The target was an acyl-CoA thioesterase from an unclassified Thalassotalea, or possibly one domain of that enzyme.

Its sequence: MTNTTQPLKDKDKDSYRYFFPITTRWMDNDMFGHVNNVNYYSFFDTVINQFLIEYAGFEPNNSQQIGFIVSSQCQYFHSLCYPEKLIGAVRVNRIGNSSVQYGVAIFKEHSNCAAATGQLTHVFVNRTTQTPESINEQMRAAMQRAMTNKDVYGE

The starting design, a 69-residue minibinder: DDPREKKDRKNYAKVRPAYKKGEAEGRAALAKAIGAKNAKKYKIVVQVLAVEQEDGDIELFVFARAVPQ

Computed backbone of the complex, before any changes:
């Protein structure tokens, strides 16, 4: 009866590096009064981009290197609804030459157990040609600071 | 050399063209559904999600909604 501890670790606020407030809106709820699943992905995308803007030097309108989502996964544990105050959390699980996988989670403001967790992978590309290219040094350094543990995946 | 890096680049090549098609089709479908009068009152926002399935395939989900402008 051995189960991986990674799902439980992913639910723990202490396994993340950066945290950003998320304000829910009335339109975030579905017809049953709960946050729609697509909005969780929108929250994840927002948290990742806030991390990139605030810590990695990313300028959404001007940067020539942009991240393109190529894979995502999400697990949902507890329903959320407007007008709850939420915290989005991010870490970096692995860094490659042109790609990076983030670990993300959504918490209620005062909870240490995630309501949802996810993994999203970016491939960084040239904005003009849309061809993959190596993650620039400033951004790579910020991603390395956001890594949990010294994970060999980033070799 | 990392197999995960190679997989990510293969996923990009697969997803990039389908993303553009899905975004355009979702936008057009919602614009048709809300009608020309409402198209002037609303901004159509489309989100395309690339979700990895258990077998490693990437499935695209398209969500479109109209927000007041």
């Amino acid at each position: 009866m051995t189960n991986t501890t990674q799902p439980l670790k992913d639910k723990d606020k202490d396994s993340y590096r950066y945290f950003f407030p998320i304000t829910t809106r009335w339109m975030d709820n579905d017809m049953f009064g709960h946050v729609n699943n697509v909005n969780y992905y929108s929250f994840f995308d927002t948290v990742i981009n806030q991390f990139l803007i605030e810590y990695a030097g990313f300028e959404p309108n001007n940067s020539q290197q942009i991240g393109f989502i190529v894979s995502s996964q999400c697990q949902y544990f507890h329903s959320l609804c407007y007008p709850e105050k939420l915290i989005g959390a991010v870490r970096v699980n692995r860094i490659g030459n042109s790609s990076v996988q983030y670990g993300v989670a959504i918490f209620k403001e005062h909870s240490n157990c995630a309501a949802a967790t996810g993994q999203l992978t970016h491939v960084f590309v040239n904005r003009t040609t849309q061809t993959p290219e190596s993650i620039n040094e400033q951004m790579r350094a910020a991603m390395q600071r956001a890594m949990t543990n010294k994970d060999v995946y980033g070799e | 050399d990392d197999p995960r890096e190679k997989k990510d680049r293969k996923n990009y090549a697969k997803v990039r063209p389908a993303y553009k098609k899905g975004e355009a089709e979702g936008r057009a479908a919602l614009a048709k559904a809300i009608g020309a009068k409402n198209a002037k009152k609303y901004k159509i926002v489309v989100q395309v999600l690339a979700v990895e399935q258990e077998d490693g395939d990437i499935e695209l989900f398209v969500f479109a909604r109209a927000v007041p402008q």

The site lay around the target's strand from F68 to Q73, with neighboring strands, loops and a helix. The binder faced it with its first helix and two strands. Nothing was measured in a lab: the structures were computed, and so was every outcome. Each candidate was made from the best design so far, the template. Residues belong to the binder unless assigned to the target.

## Candidate 1

We begin with R4F, N11S and F63Y. R4 lay against target R94 and Y153, N11 against target V70, and F63 against target V38. Given these mutations, the candidate was expected to bind far worse than the template. It could not be placed reliably, leaving no contacts to explain why.

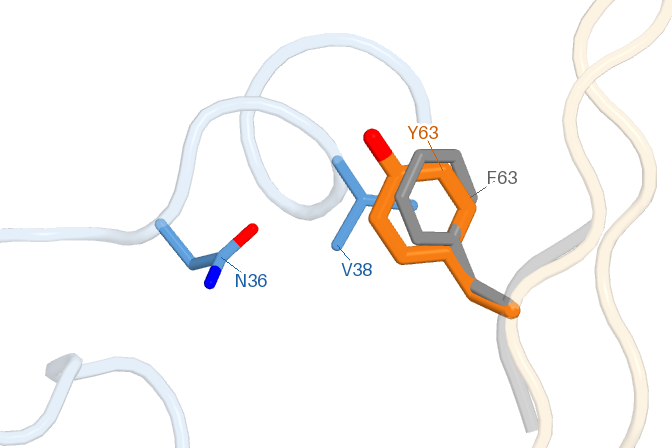
F63Y near target N36 and V38, overlaid on the template's pose, with the old side chain gray, the new one orange and target residues blue. Each close-up shows one of several predicted models, with close polar atoms joined by dashes; the discussion ignores those that don't recur across predictions.

## Candidate 2

Next came R4K, Y12H and Q47S. R4 adjoined target R94, Q47 met target S42, and Y12 rested on a hydrophobic patch formed by target F68, V70, V123, V125 and P132. The predicted outcome was a large loss of binding. No trustworthy pose emerged, though the smaller, more polar histidine may have suited that patch poorly.

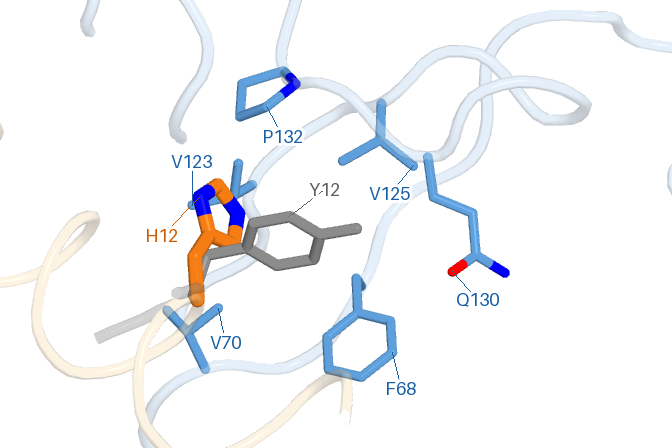
Y12H overlaid on the template's pose, among target F68, V70, V123 and Q130.

## Candidate 3

D2F, R16V and Y19M changed a loop residue that grazed target Y153 and helix residues touching target Q130 and F68, respectively. In predicted binding, they made the binder far inferior to the template. Its placement was uncertain, so the cause stayed open.

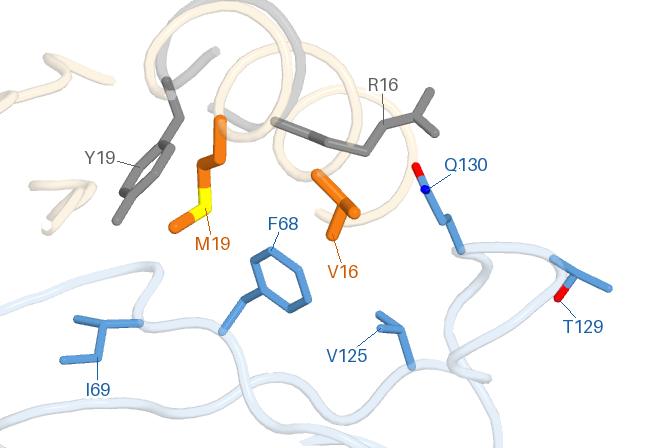
R16V and Y19M near target F68, I69 and Q130.

## Candidate 4

Now consider Y12F with F63L. Besides covering the hydrophobic patch, Y12 hydrogen-bonded to the backbone of target Q130, while F63 touched target V38. Binding was expected to increase greatly, and this candidate became the template.

F12 gave up that bond but kept the patch. L63 still met target V38, now joined by F61, and Q47 gained a hydrogen bond to target S42. The hydroxyl seemed dispensable, and leucine perhaps let the strands settle better, but neither mutation was tested alone.

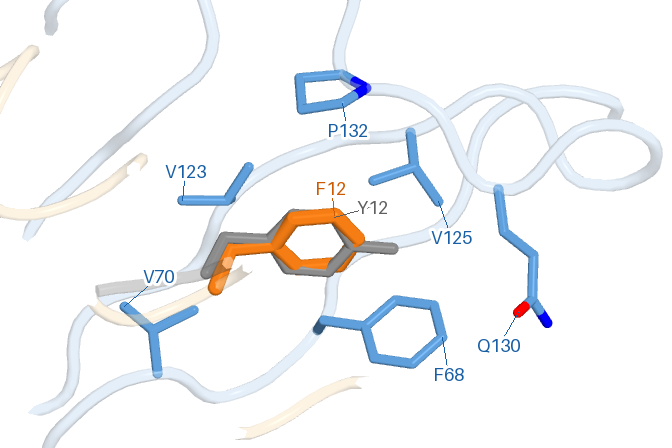
Y12F among target F68, V70, V123, V125, Q130 and P132.

## Candidate 5

Here the mutations were Y19Q, Q47A and V51I. Y19 leaned on target F68, Q47 hydrogen-bonded to target S42 and D45, and V51 touched target Y41. Modelled binding came out far weaker than the template's.

Q19 bonded to the backbone of target I69 and I51 kept its partner, but A47 held no steady contact. Losing an aromatic contact and Q47's bonds may have outweighed the gain.

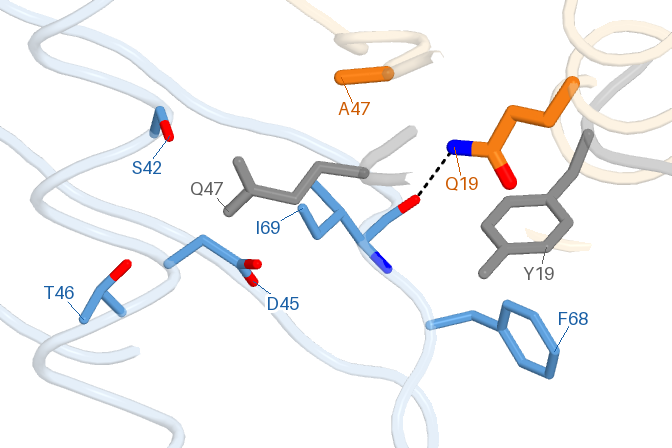
Q47A and Y19Q with target S42, D45, F68 and I69.

## Candidate 6

This candidate combined E5H, A50Y and I58K. E5 hydrogen-bonded to target N97, S98 and S99, A50 paired its backbone with target S72, and I58 skimmed target V70 and S71. It was expected to fall far short of the template in binding.

The pose shifted, H5 bonded only to target N97, and K58 found no steady partner. A thinner hydrogen-bond network and a bulky tyrosine at the strand pairing were both plausible causes.

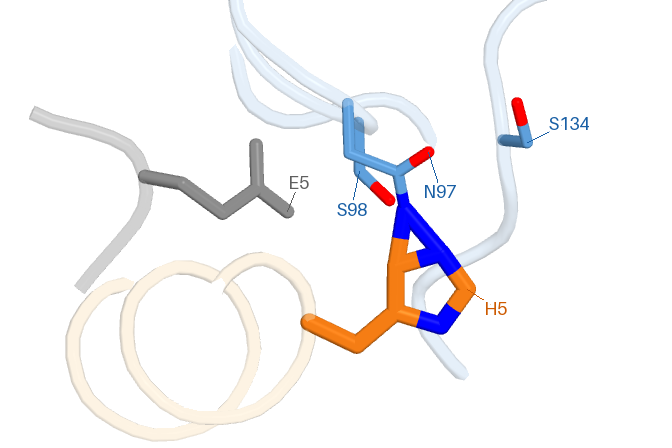
E5H near target N97 and S98, with the old binder overlaid on the new pose.

## Candidate 7

Take D8A with L49F. D8 formed a salt bridge with target R94 and a hydrogen bond with target S99, while L49 touched target Y41, S42 and D45. The computed outcome was no real change in binding, so the template stayed.

A8 made only glancing contacts, F49 reached target I69, and N11 bonded to the backbone of target V70. Either the salt bridge mattered little or the new contacts offset its loss.

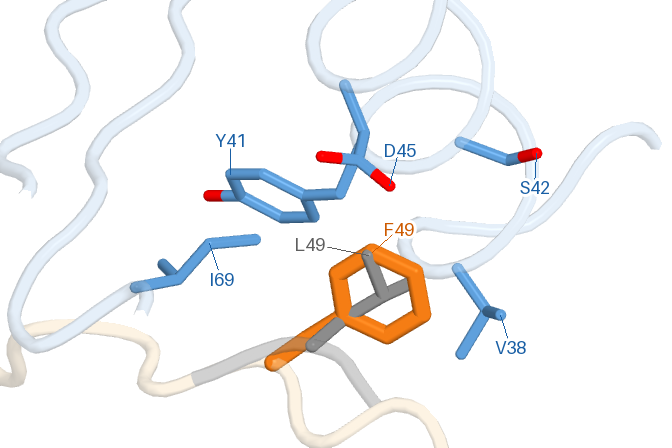
L49F beside target Y41, S42, D45 and I69.

## Candidate 8

E5L and E52K replaced two glutamates, the first bonded to target N97 through S99 and the second to target S71 and S72. By prediction, they left the binder far inferior to the template.

L5 lay against target R94 and G96, and K52 kept only the backbone pairing with target S72. Neither new side chain can accept hydrogen bonds from serines, which probably contributed.

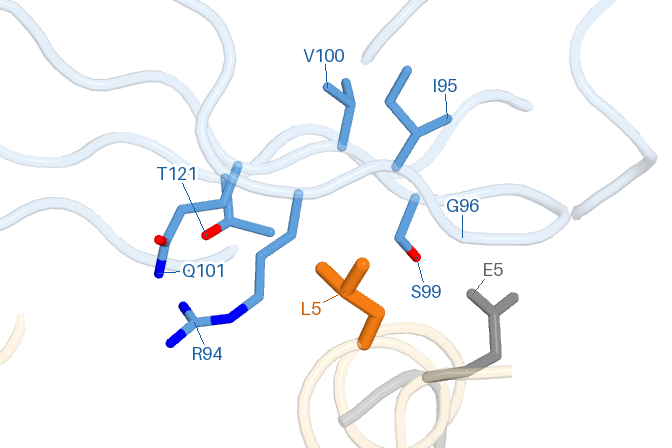
E5L near target R94, G96 and S99.

## Candidate 9

Then came F12Y, V51T and L63T, at residues touching the target's hydrophobic patch, its Y41 and its V38, respectively. Binding was expected to stay level with the template, which was retained.

Y12 regained its bond to target Q130, T51 still met target Y41, and T63 lost steady contact. Apparently either aromatic ring could serve at position 12, and contact from position 63 was not essential.

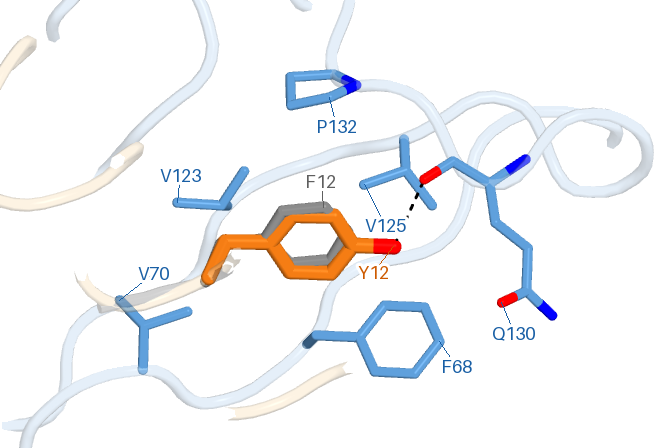
F12Y among target F68, V70, V123 and Q130.

## Candidate 10

A50S and E52V both fell on the first strand. Both old residues paired with the backbone of target S72, and A50 also nestled against target I69 and V70. With these mutations, predicted binding came out weaker than the template's.

The binder shifted, leaving S50 against target Y41 and V52 against target S72. Neither kept its backbone bonds, suggesting that the strand's alignment mattered.

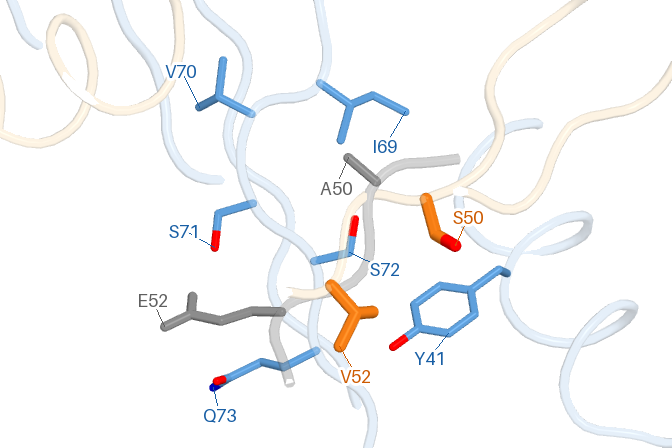
A50S and E52V with target Y41 and I69 through Q73.

## Candidate 11

We turn to N11D, F12Y and L63M. N11 touched target V70, F12 the hydrophobic patch, and L63 target V38. The candidate was expected to bind less well than the template.

All those contacts survived, and Y12 added its bond to target Q130, so contacts did not explain the loss. Since tyrosine had been tolerated before, suspicion fell on the new charge beside a valine, or on the flexible methionine.

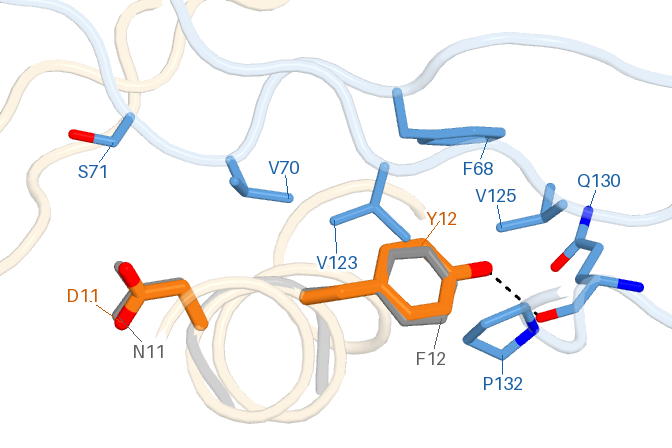
F12Y and N11D near target F68, V70, S71 and Q130.

## Candidate 12

R4W, V15W and L49T came together. In this template R4 formed a salt bridge with target D151, V15 brushed target I69 and V70, and L49 lay along target Y41, S42 and D45. The modelled outcome was a large loss of binding.

W4 touched only target R94, W15 made little contact, and T49 retained only target Y41. The tryptophans seemingly added bulk without replacing what was lost.

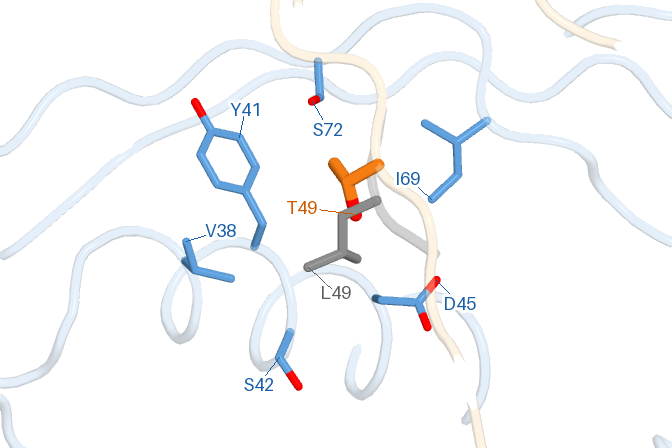
L49T beside target Y41, S42 and D45.

## Candidate 13

Consider D8A, R16L and A50P. D8 bridged to target R94, R16 hydrogen-bonded to target Q130, and A50 sat against target I69 and V70. In predicted binding, these mutations made the binder superior to the template, and all three were carried forward.

A8 made only light contact, L16 lay against target F68 and Q130, and P50 preserved alanine's contacts, including the pairing with target S72. Leucine may have extended the hydrophobic surface, while proline, whose carbonyl can still accept a hydrogen bond, may have stiffened the strand. Their contributions could not be separated.

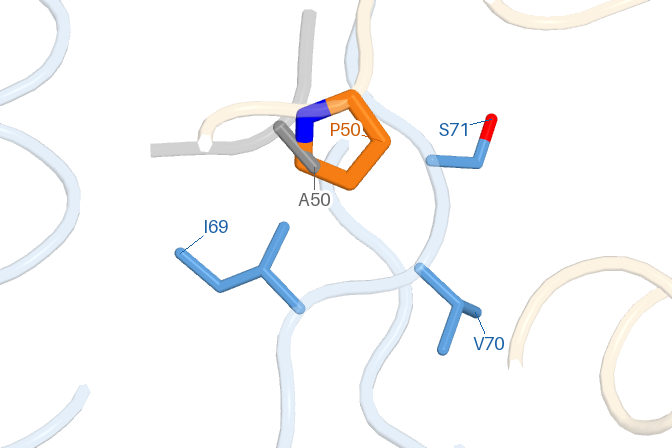
A50P beside target I69, V70 and S71.

## Candidate 14

L49F and P50M changed strand neighbors, one touching target Y41 and the other target I69 and V70. Binding was expected to decrease sharply relative to the new template.

F49 gained contacts, but M50 lost target I69, and E52 lost its bond to target S71. Because L49F had appeared in a neutral candidate, replacing proline was the likelier cause.

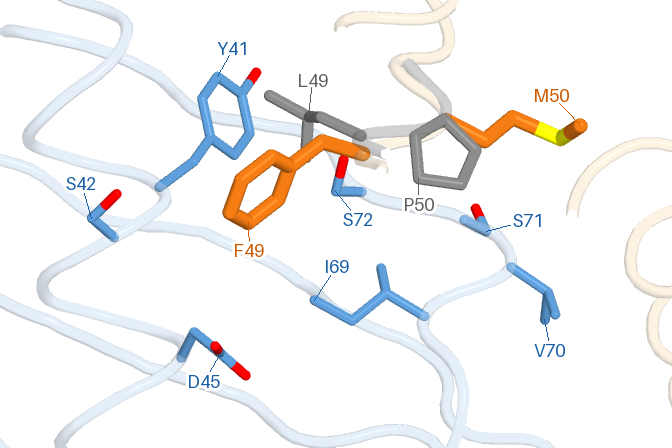
P50M and L49F with target Y41, D45, I69 and V70.

## Candidate 15

Next were N11W, P50N and I58Q. All three old residues met target V70: N11 bonded to its backbone, P50 rested against it, and I58 grazed it. Computed binding came out far weaker than the template's. Without a dependable pose, crowding by tryptophan and the loss of proline's rigidity remained guesses.

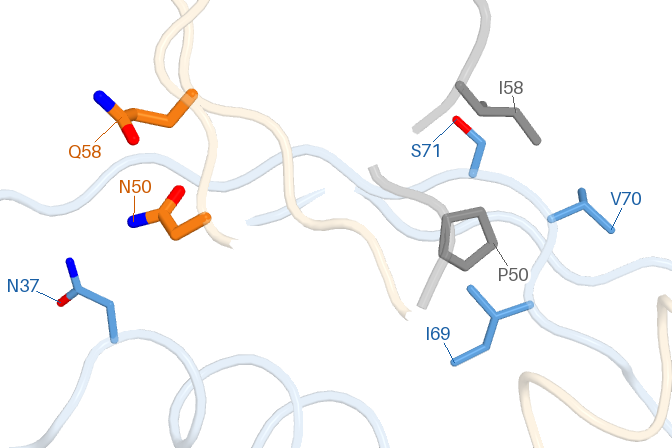
P50N and I58Q overlaid on the template's pose, near target I69, V70 and S71.

## Candidate 16

F12N and E52Q altered the ring on the hydrophobic patch and the glutamate contacting target S71, S72 and Q73. Given this pair, binding was expected to fall far below the template's. No reliable pose was found, but a small polar amide would plausibly cover the patch poorly, echoing the candidate with histidine there.

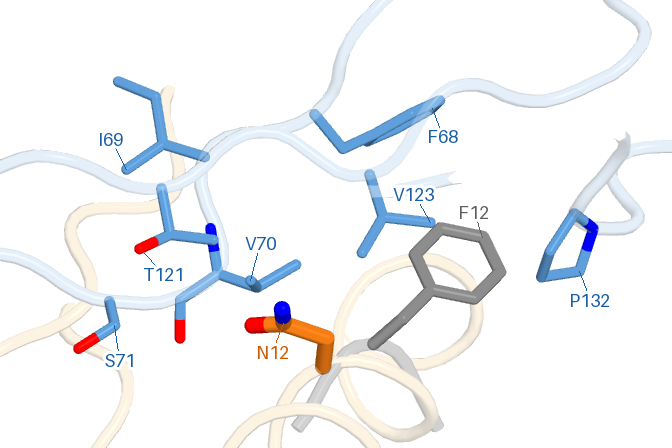
F12N overlaid on the template's pose, among target F68, V70, V123 and P132.

## Candidate 17

R9Y and L16F both lay on the first helix, where R9 hydrogen-bonded to target S98 and L16 touched target F68 and Q130. The predicted outcome was a loss of binding.

Y9 kept the bond and reached target V123 and P132, and F16 kept leucine's partners. However, E5 lost a hydrogen bond to target S98, so the added bulk may have disturbed its network.

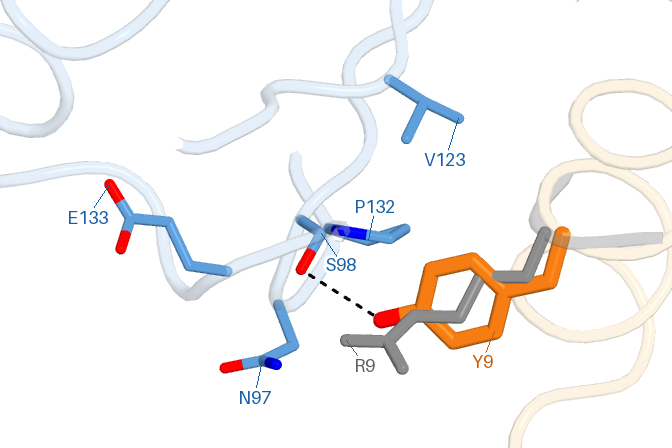
R9Y near target N97, S98, V123 and P132.

## What the predictions favored

The best design was candidate 13, carrying D8A, Y12F, R16L, A50P and F63L. It was predicted to bind far better than the start, with a confidently modelled interface.

Its sequence: DDPREKKARKNFAKVLPAYKKGEAEGRAALAKAIGAKNAKKYKIVVQVLPVEQEDGDIELFVLARAVPQ

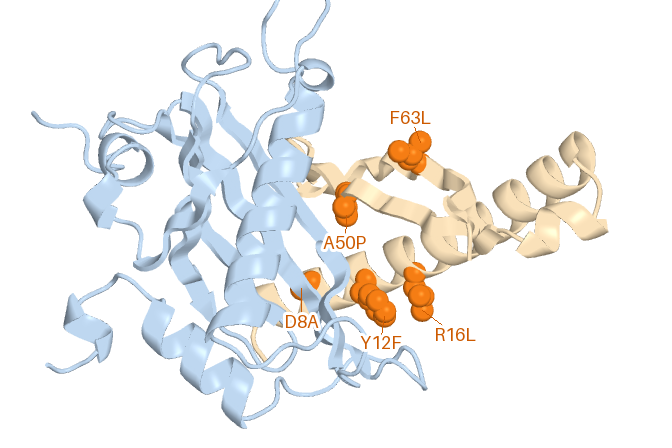
The final complex, with the target pale blue, the binder pale orange and side chains that differ from the start as orange spheres.

Because mutations always came in groups, the lessons for single positions are inferences. On the helix, the predictions favored phenylalanine, or perhaps tyrosine, at position 12 to cover the target's hydrophobic patch, with L16 and Y19 against target F68. They also favored glutamate at position 5, accepting hydrogen bonds from target N97 through S99, while alanine sufficed at position 8.

On the first strand, they favored backbone pairing with target S72, supported by a compact proline or alanine at position 50 and a glutamate at position 52 bonded to target S71. A sizeable hydrophobic residue at position 49 suited target Y41.

They disfavored designs with smaller polar residues at position 12, bulky or polar ones at position 50, replacements for either glutamate, or added aromatic bulk at helix positions 4, 9, 11, 15 and 16.